# Substitutions in a minibinder against a RimJ/RimL acetyltransferase

The target is a protein N-acetyltransferase of the RimJ/RimL family from Acidaminobacter.

Target sequence: MQRILETERLLLREFIEEDAEELFVLENDPEVTRHAISTSGLELSFSDCEKAVKRQRQYYKKHPGLGIWVVVLKENGEFVGWAGLKHVDHSKEIEMSMRFQKTYWNQGFAAEVGAALIRYGFEVLDLKRIVAASRPEHGASKRFLEKIGMHLTDPRLFYEADVHSYVIERPSEQ

Starting binder sequence: MKSKETLKKMAKDVKYVYDNSGGFPSFFGKVLIGLALDEMKTSPELVSYLKEEFDIEDDEELYKELYRLYKMSSSSSSQ

Every structure and every effect on binding described here is a computed prediction, not a measurement.

## 1. G22T and S76E

Checked in silico, G22T with S76E looks like a large downgrade from the starting design, our first reference. In the reference, the backbones of binder Gly22 and Ser76 hydrogen-bond to target Gln56 and Ser141, respectively. The mutant cannot be placed reliably on the target, so it offers no new contacts to interpret, and either loop substitution could be responsible.

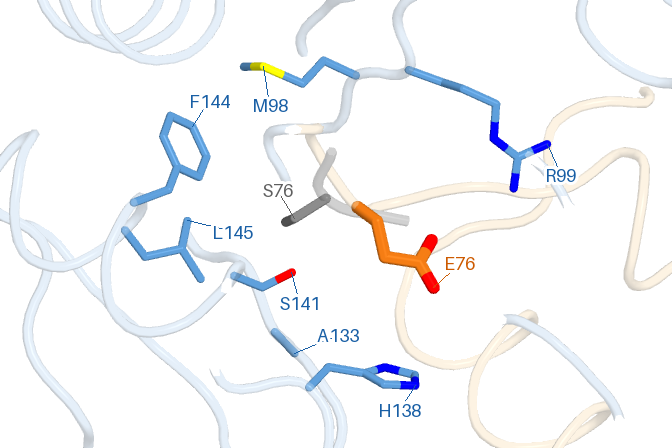
S76E near target Met98, Ser141 and Phe144, with the old side chain gray, the new one orange and target residues blue. The close-ups each come from a single predicted structure, whose polar contacts are dashed; the description keeps to bonds found in a majority of the models.

## 2. V17I

The V17I mutant is predicted to bind about as well as the reference. Valine and isoleucine at this helix 1 position both rest against target Asp89. The extra carbon finds no new partner, and Val17 stays.

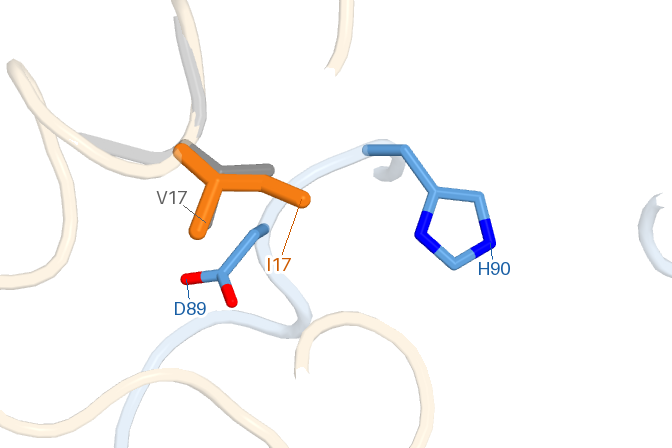
V17I beside target Asp89 and His90.

## 3. L32F

For L32F, predicted affinity is lower than that of the reference. Leu32, in binder helix 2, lies against target Phe158 and Tyr159, whereas phenylalanine keeps only Tyr159. Binder Met10 and Asp13 also lose their contacts with that tyrosine, suggesting that the bulkier ring disturbs a patch shared by two helices. Leu32 stays.

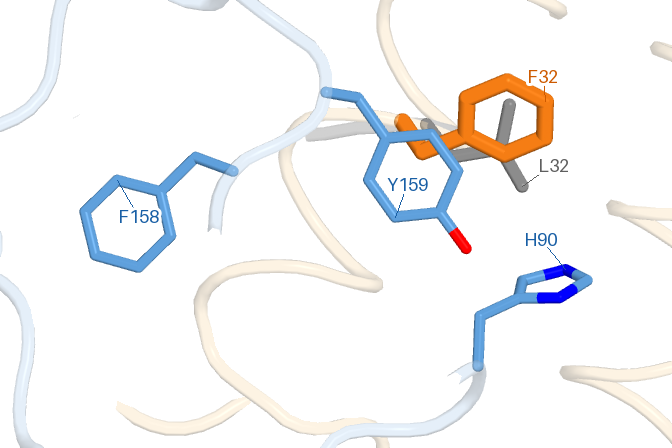
L32F with target His90, Phe158 and Tyr159.

## 4. Y67F and Q79L

Together, Y67F and Q79L leave predicted binding about where it was. In binder helix 4, either ring at position 67 meets target Leu42, so the hydroxyl seems dispensable. At the binder's C terminus, residue 79 exchanges target Ala110 for Met98. Other contacts come and go, and neither substitution is kept.

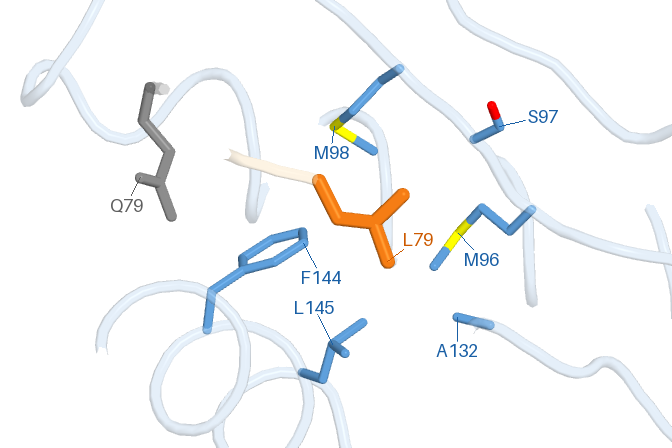
Q79L near target Met96, Met98 and Phe144, with the old binder overlaid on the new pose.

## 5. F27Y and R68S

With F27Y and R68S, binding is expected to increase relative to the reference. Binder Tyr27, in helix 2, preserves the phenylalanine's backbone hydrogen bond to target Glu95 and its packing against Ala133, Ser134, Arg135 and Val163.

In helix 4, binder Arg68 touches target Leu44 and forms a salt bridge with Asp48, but it also sits near the target's positive Lys51. Serine simply touches Asp48. Relief of repulsion may help, although the two substitutions cannot be separated. This mutant becomes the reference.

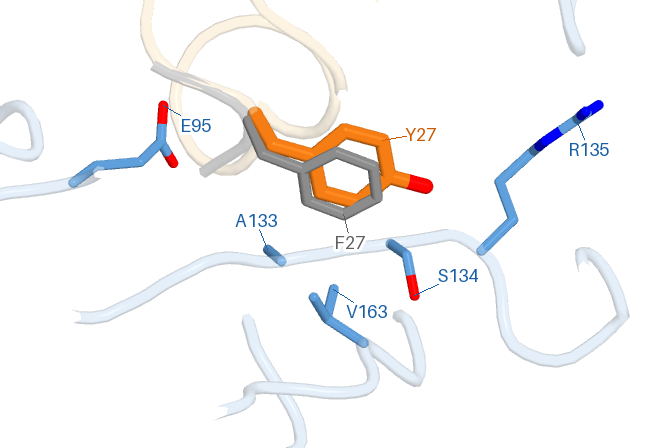
F27Y among target Glu95, Ala133, Ser134, Arg135 and Val163.

## 6. S26N

In silico, S26N looks like a wash. Binder Ser26, in the loop before helix 2, hydrogen-bonds to target Asp89 through both backbone and side chain. Asparagine keeps the backbone bond and replaces the others with packing against target Val88, Asp89 and Glu95. The exchange appears roughly even, and Ser26 stays.

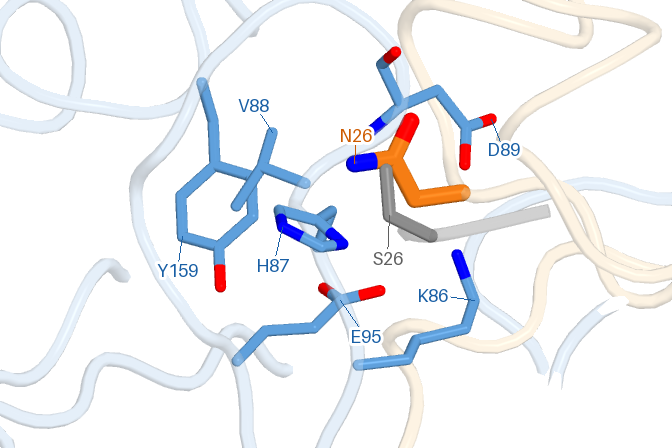
S26N beside target Val88, Asp89 and Glu95.

## 7. F24Y and Y67R

The mutant carrying F24Y and Y67R is predicted to bind far less avidly than the reference. Binder Phe24 reaches from a loop into a largely hydrophobic pocket formed by target Phe15, Leu23, Ala52, Gln56, Ile68 and Trp82. Binder Tyr67 lies against target Thr39 and Leu42.

No dependable placement emerges for the mutant, which is dropped. Burying a hydroxyl in that pocket could be costly, but the new arginine may also contribute.

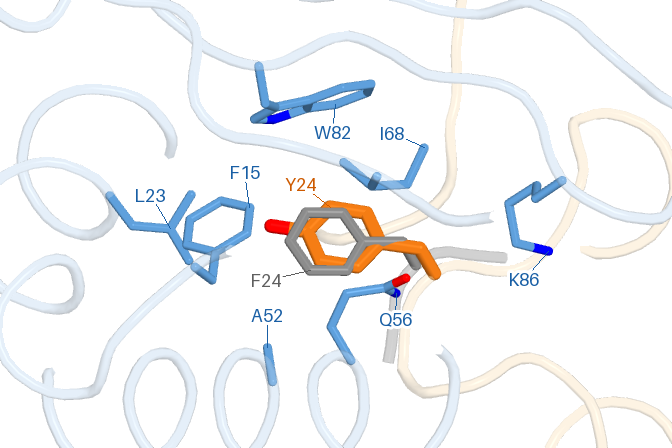
F24Y with target Phe15, Leu23, Ile68 and Trp82.

## 8. S21T and K30R

For S21T with K30R, computed affinity is similar to that of the reference. Binder loop residue Ser21 only grazes the target, while threonine hydrogen-bonds to target Lys86 and Asp89. In helix 2, binder Lys30 has no consistent partner, and arginine brings its charge near target Arg99 and Arg135. Repulsion may offset the new bonds, and neither substitution is kept.

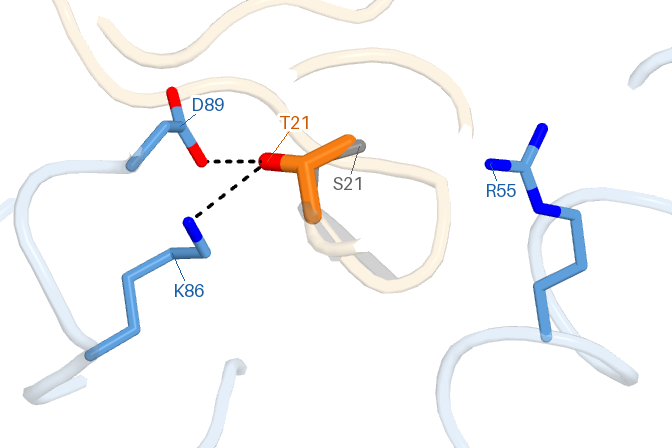
S21T near target Arg55, Lys86 and Asp89.

## 9. F24N and L35I

What F24N and L35I do together is sharply reduce predicted binding. Binder Asn24 keeps the backbone hydrogen bond to target Lys86 and adds one from its side chain, but all the phenylalanine's pocket packing disappears. In helix 2, binder residue 35 moves from target Tyr159 to Phe158 and Ala161. The emptied pocket is the likelier cause, though the pair does not prove it. The reference stands.

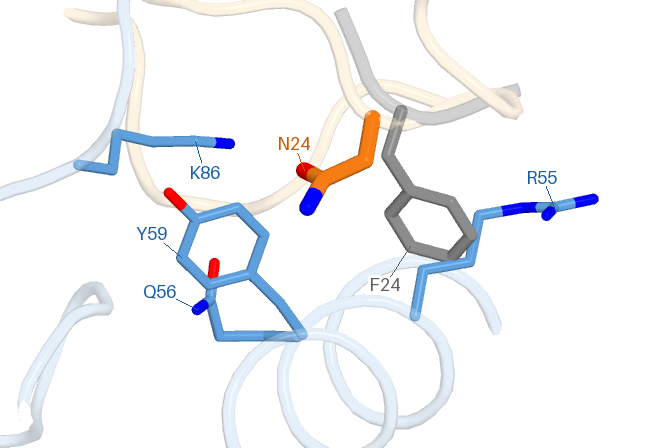
F24N near target Gln56, Tyr59 and Lys86, with the old binder overlaid on the new pose.

## 10. G22E

With G22E, binding is expected to fall far below that of the reference. Glutamate gains a salt bridge to target Lys62 but loses the glycine's backbone hydrogen bonds to target Gln56. Glycine probably permits a close approach or a loop shape that larger residues hinder, which would also fit the mutant containing G22T. Gly22 stays.

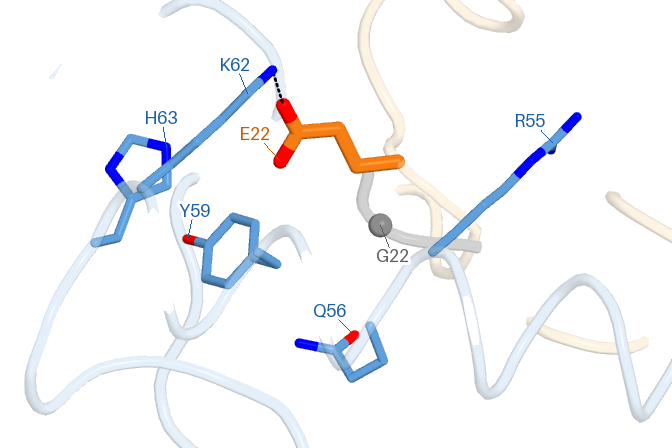
G22E beside target Gln56, Tyr59 and Lys62.

## 11. S76F

Checked in silico, S76F looks like an upgrade. Ser76, in the binder's tail, hardly engages the target in the reference. Phenylalanine settles against target Met96, Ser97, Met98, Ala132, Phe144 and Leu145.

Because this substitution is made alone, it earns the credit, probably by filling a mostly hydrophobic cavity. Such a site would also be a poor home for the glutamate of S76E. This mutant becomes the reference.

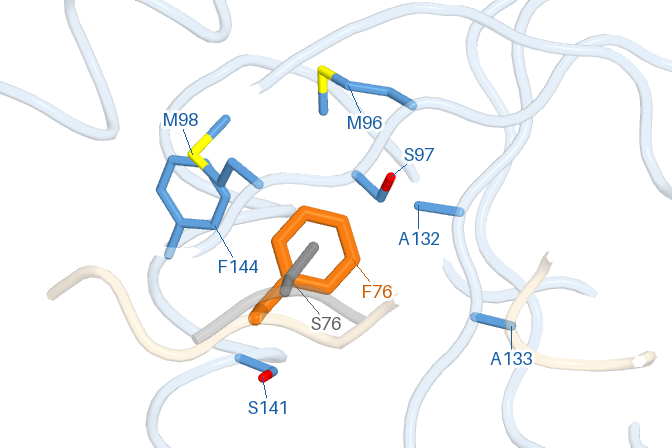
S76F among target Met96, Met98, Ala132 and Phe144.

## 12. P25N and S75V

The mutant with P25N and S75V is predicted to bind less avidly than the reference. Binder loop residue 25 only brushes target Lys86 and Asp89 in either form. In the tail, valine loses the hydrogen bond from binder Ser75 to target Arg99. That loss, valine's branching or a loop loosened by removing proline could each matter, and the contacts do not settle which. Both substitutions are dropped.

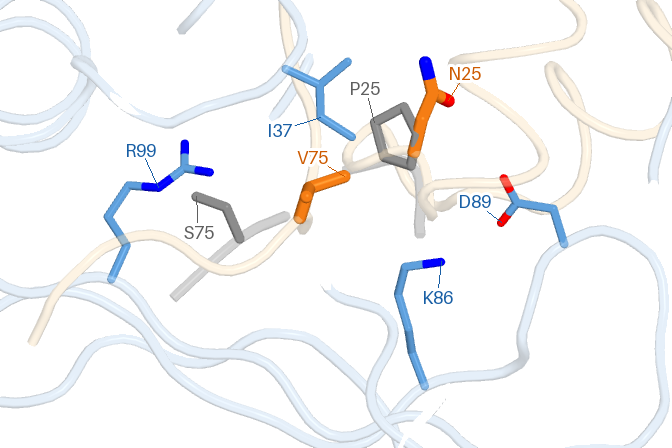
S75V and P25N with target Ile37, Lys86, Asp89 and Arg99.

## 13. Y27N and Y67N

For Y27N with Y67N, modelled affinity is lower than that of the reference. Binder Asn27 hydrogen-bonds to the backbone of target Ala133, but gives up the tyrosine's bonds and its packing across target Ala133, Ser134, Arg135 and Val163. Binder residue 67 shifts from target Thr39 to Leu42. Lost aromatic surface is a plausible cause, and both tyrosines stay.

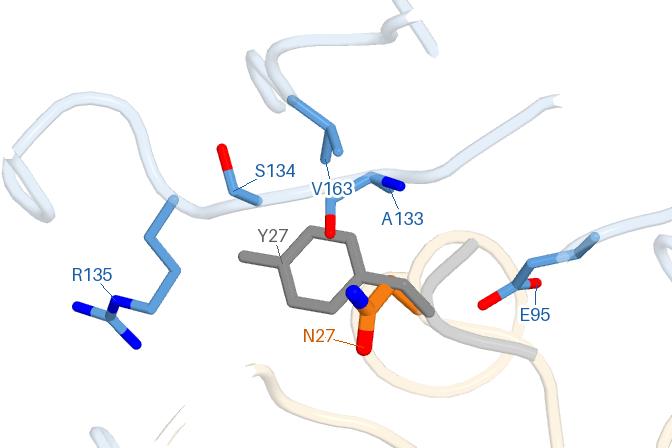
Y27N with target Ala133, Ser134, Arg135 and Val163.

## 14. F28E and Q79L

Together, F28E and Q79L boost predicted binding. In helix 2, binder Phe28 contacts target Val88, Ala133, Phe158 and Val163. Glutamate instead lies against target His90, Phe158 and Ala161 and forms a salt bridge with Arg156, while neighbouring binder Tyr27 loses several of its earlier contacts.

In the tail, binder residue 79 trades a backbone hydrogen bond with target Asn106 and contact with Ala140 for hydrophobic packing against Ala110 and Phe144. Q79L also appears in neutral mutant 4, but in a different background, so neither substitution can claim the gain alone. This mutant becomes the reference.

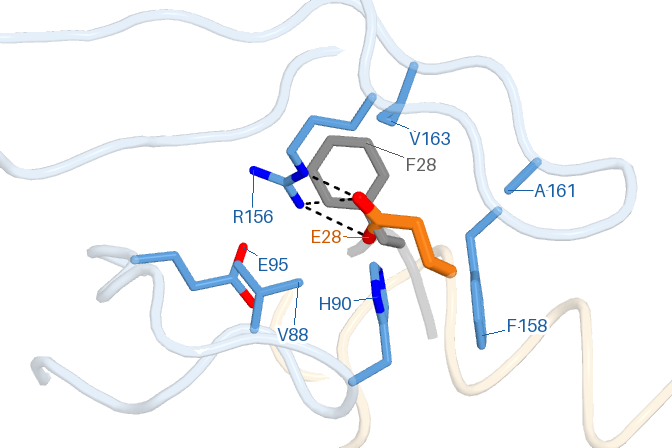
F28E with target His90, Arg156, Phe158 and Ala161.

## 15. S75A

With S75A, binding is expected to stay level with the reference. Alanine loses the serine's hydrogen bond to the backbone of target Ile37, yet still touches that residue and keeps a backbone bond to target Arg99. The hydroxyl seems to add little here. Ser75 stays.

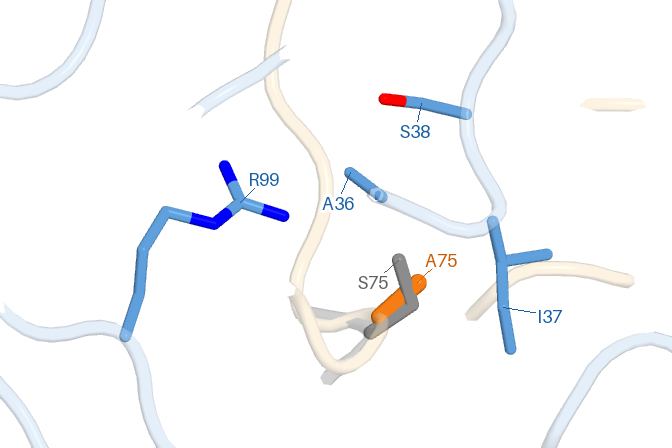
S75A beside target Ile37 and Arg99.

## 16. V17I and S75A

In silico, combining V17I with S75A looks like a wash. Binder Val17 now touches target Asp89, His90 and Phe158, of which isoleucine keeps only Asp89. Binder Ala75 loses contact with target Ile37 but retains its backbone bond to Arg99, which gains a hydrogen bond from binder Ser77. The lost contacts appear minor or compensated, and the reference stands.

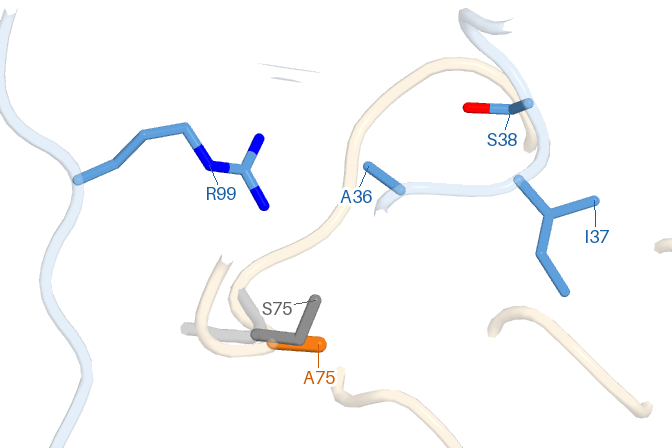
S75A with target Ala36, Ile37, Ser38 and Arg99.

## What this target wants from a binder

The best design is mutant 14, which carries F27Y, F28E, R68S, S76F and Q79L. It has a confidently modelled interface and is predicted to bind far better than the starting design.

Final binder sequence: MKSKETLKKMAKDVKYVYDNSGGFPSYEGKVLIGLALDEMKTSPELVSYLKEEFDIEDDEELYKELYSLYKMSSSFSSL

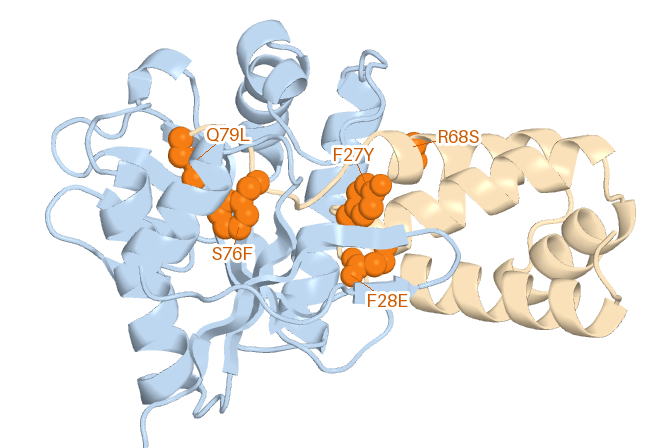
The whole final complex, with the target pale blue, the binder pale orange and side chains that differ from the start as orange spheres.

The predictions favor two phenylalanine anchors on binder loops. Phe24 occupies the pocket around target Phe15, Leu23, Ile68 and Trp82, and Phe76 fills the site around target Met96, Met98, Phe144 and Leu145. They also favor glycine at binder position 22, where the backbone bonds to target Gln56.

Along binder helix 2, the preferred pattern is an aromatic residue at 27, glutamate at 28 near target Arg156, and leucine at 32 against target Phe158 and Tyr159. A small neutral residue at binder position 68 and leucine at 79 complete the design, although the evidence for 27, 28, 68 and 79 comes only from paired substitutions. Binder positions 17, 26 and 75 tolerate isoleucine, asparagine and alanine, respectively, without gain.

The predictions argue against adding a side chain at binder position 22 or an aromatic ring at 32. Less directly, they disfavor polar groups at 24, a negative charge at 76, and the pairs P25N with S75V and Y27N with Y67N. A new hydrogen bond or salt bridge is not expected to repay the loss of a filled pocket or a close backbone fit.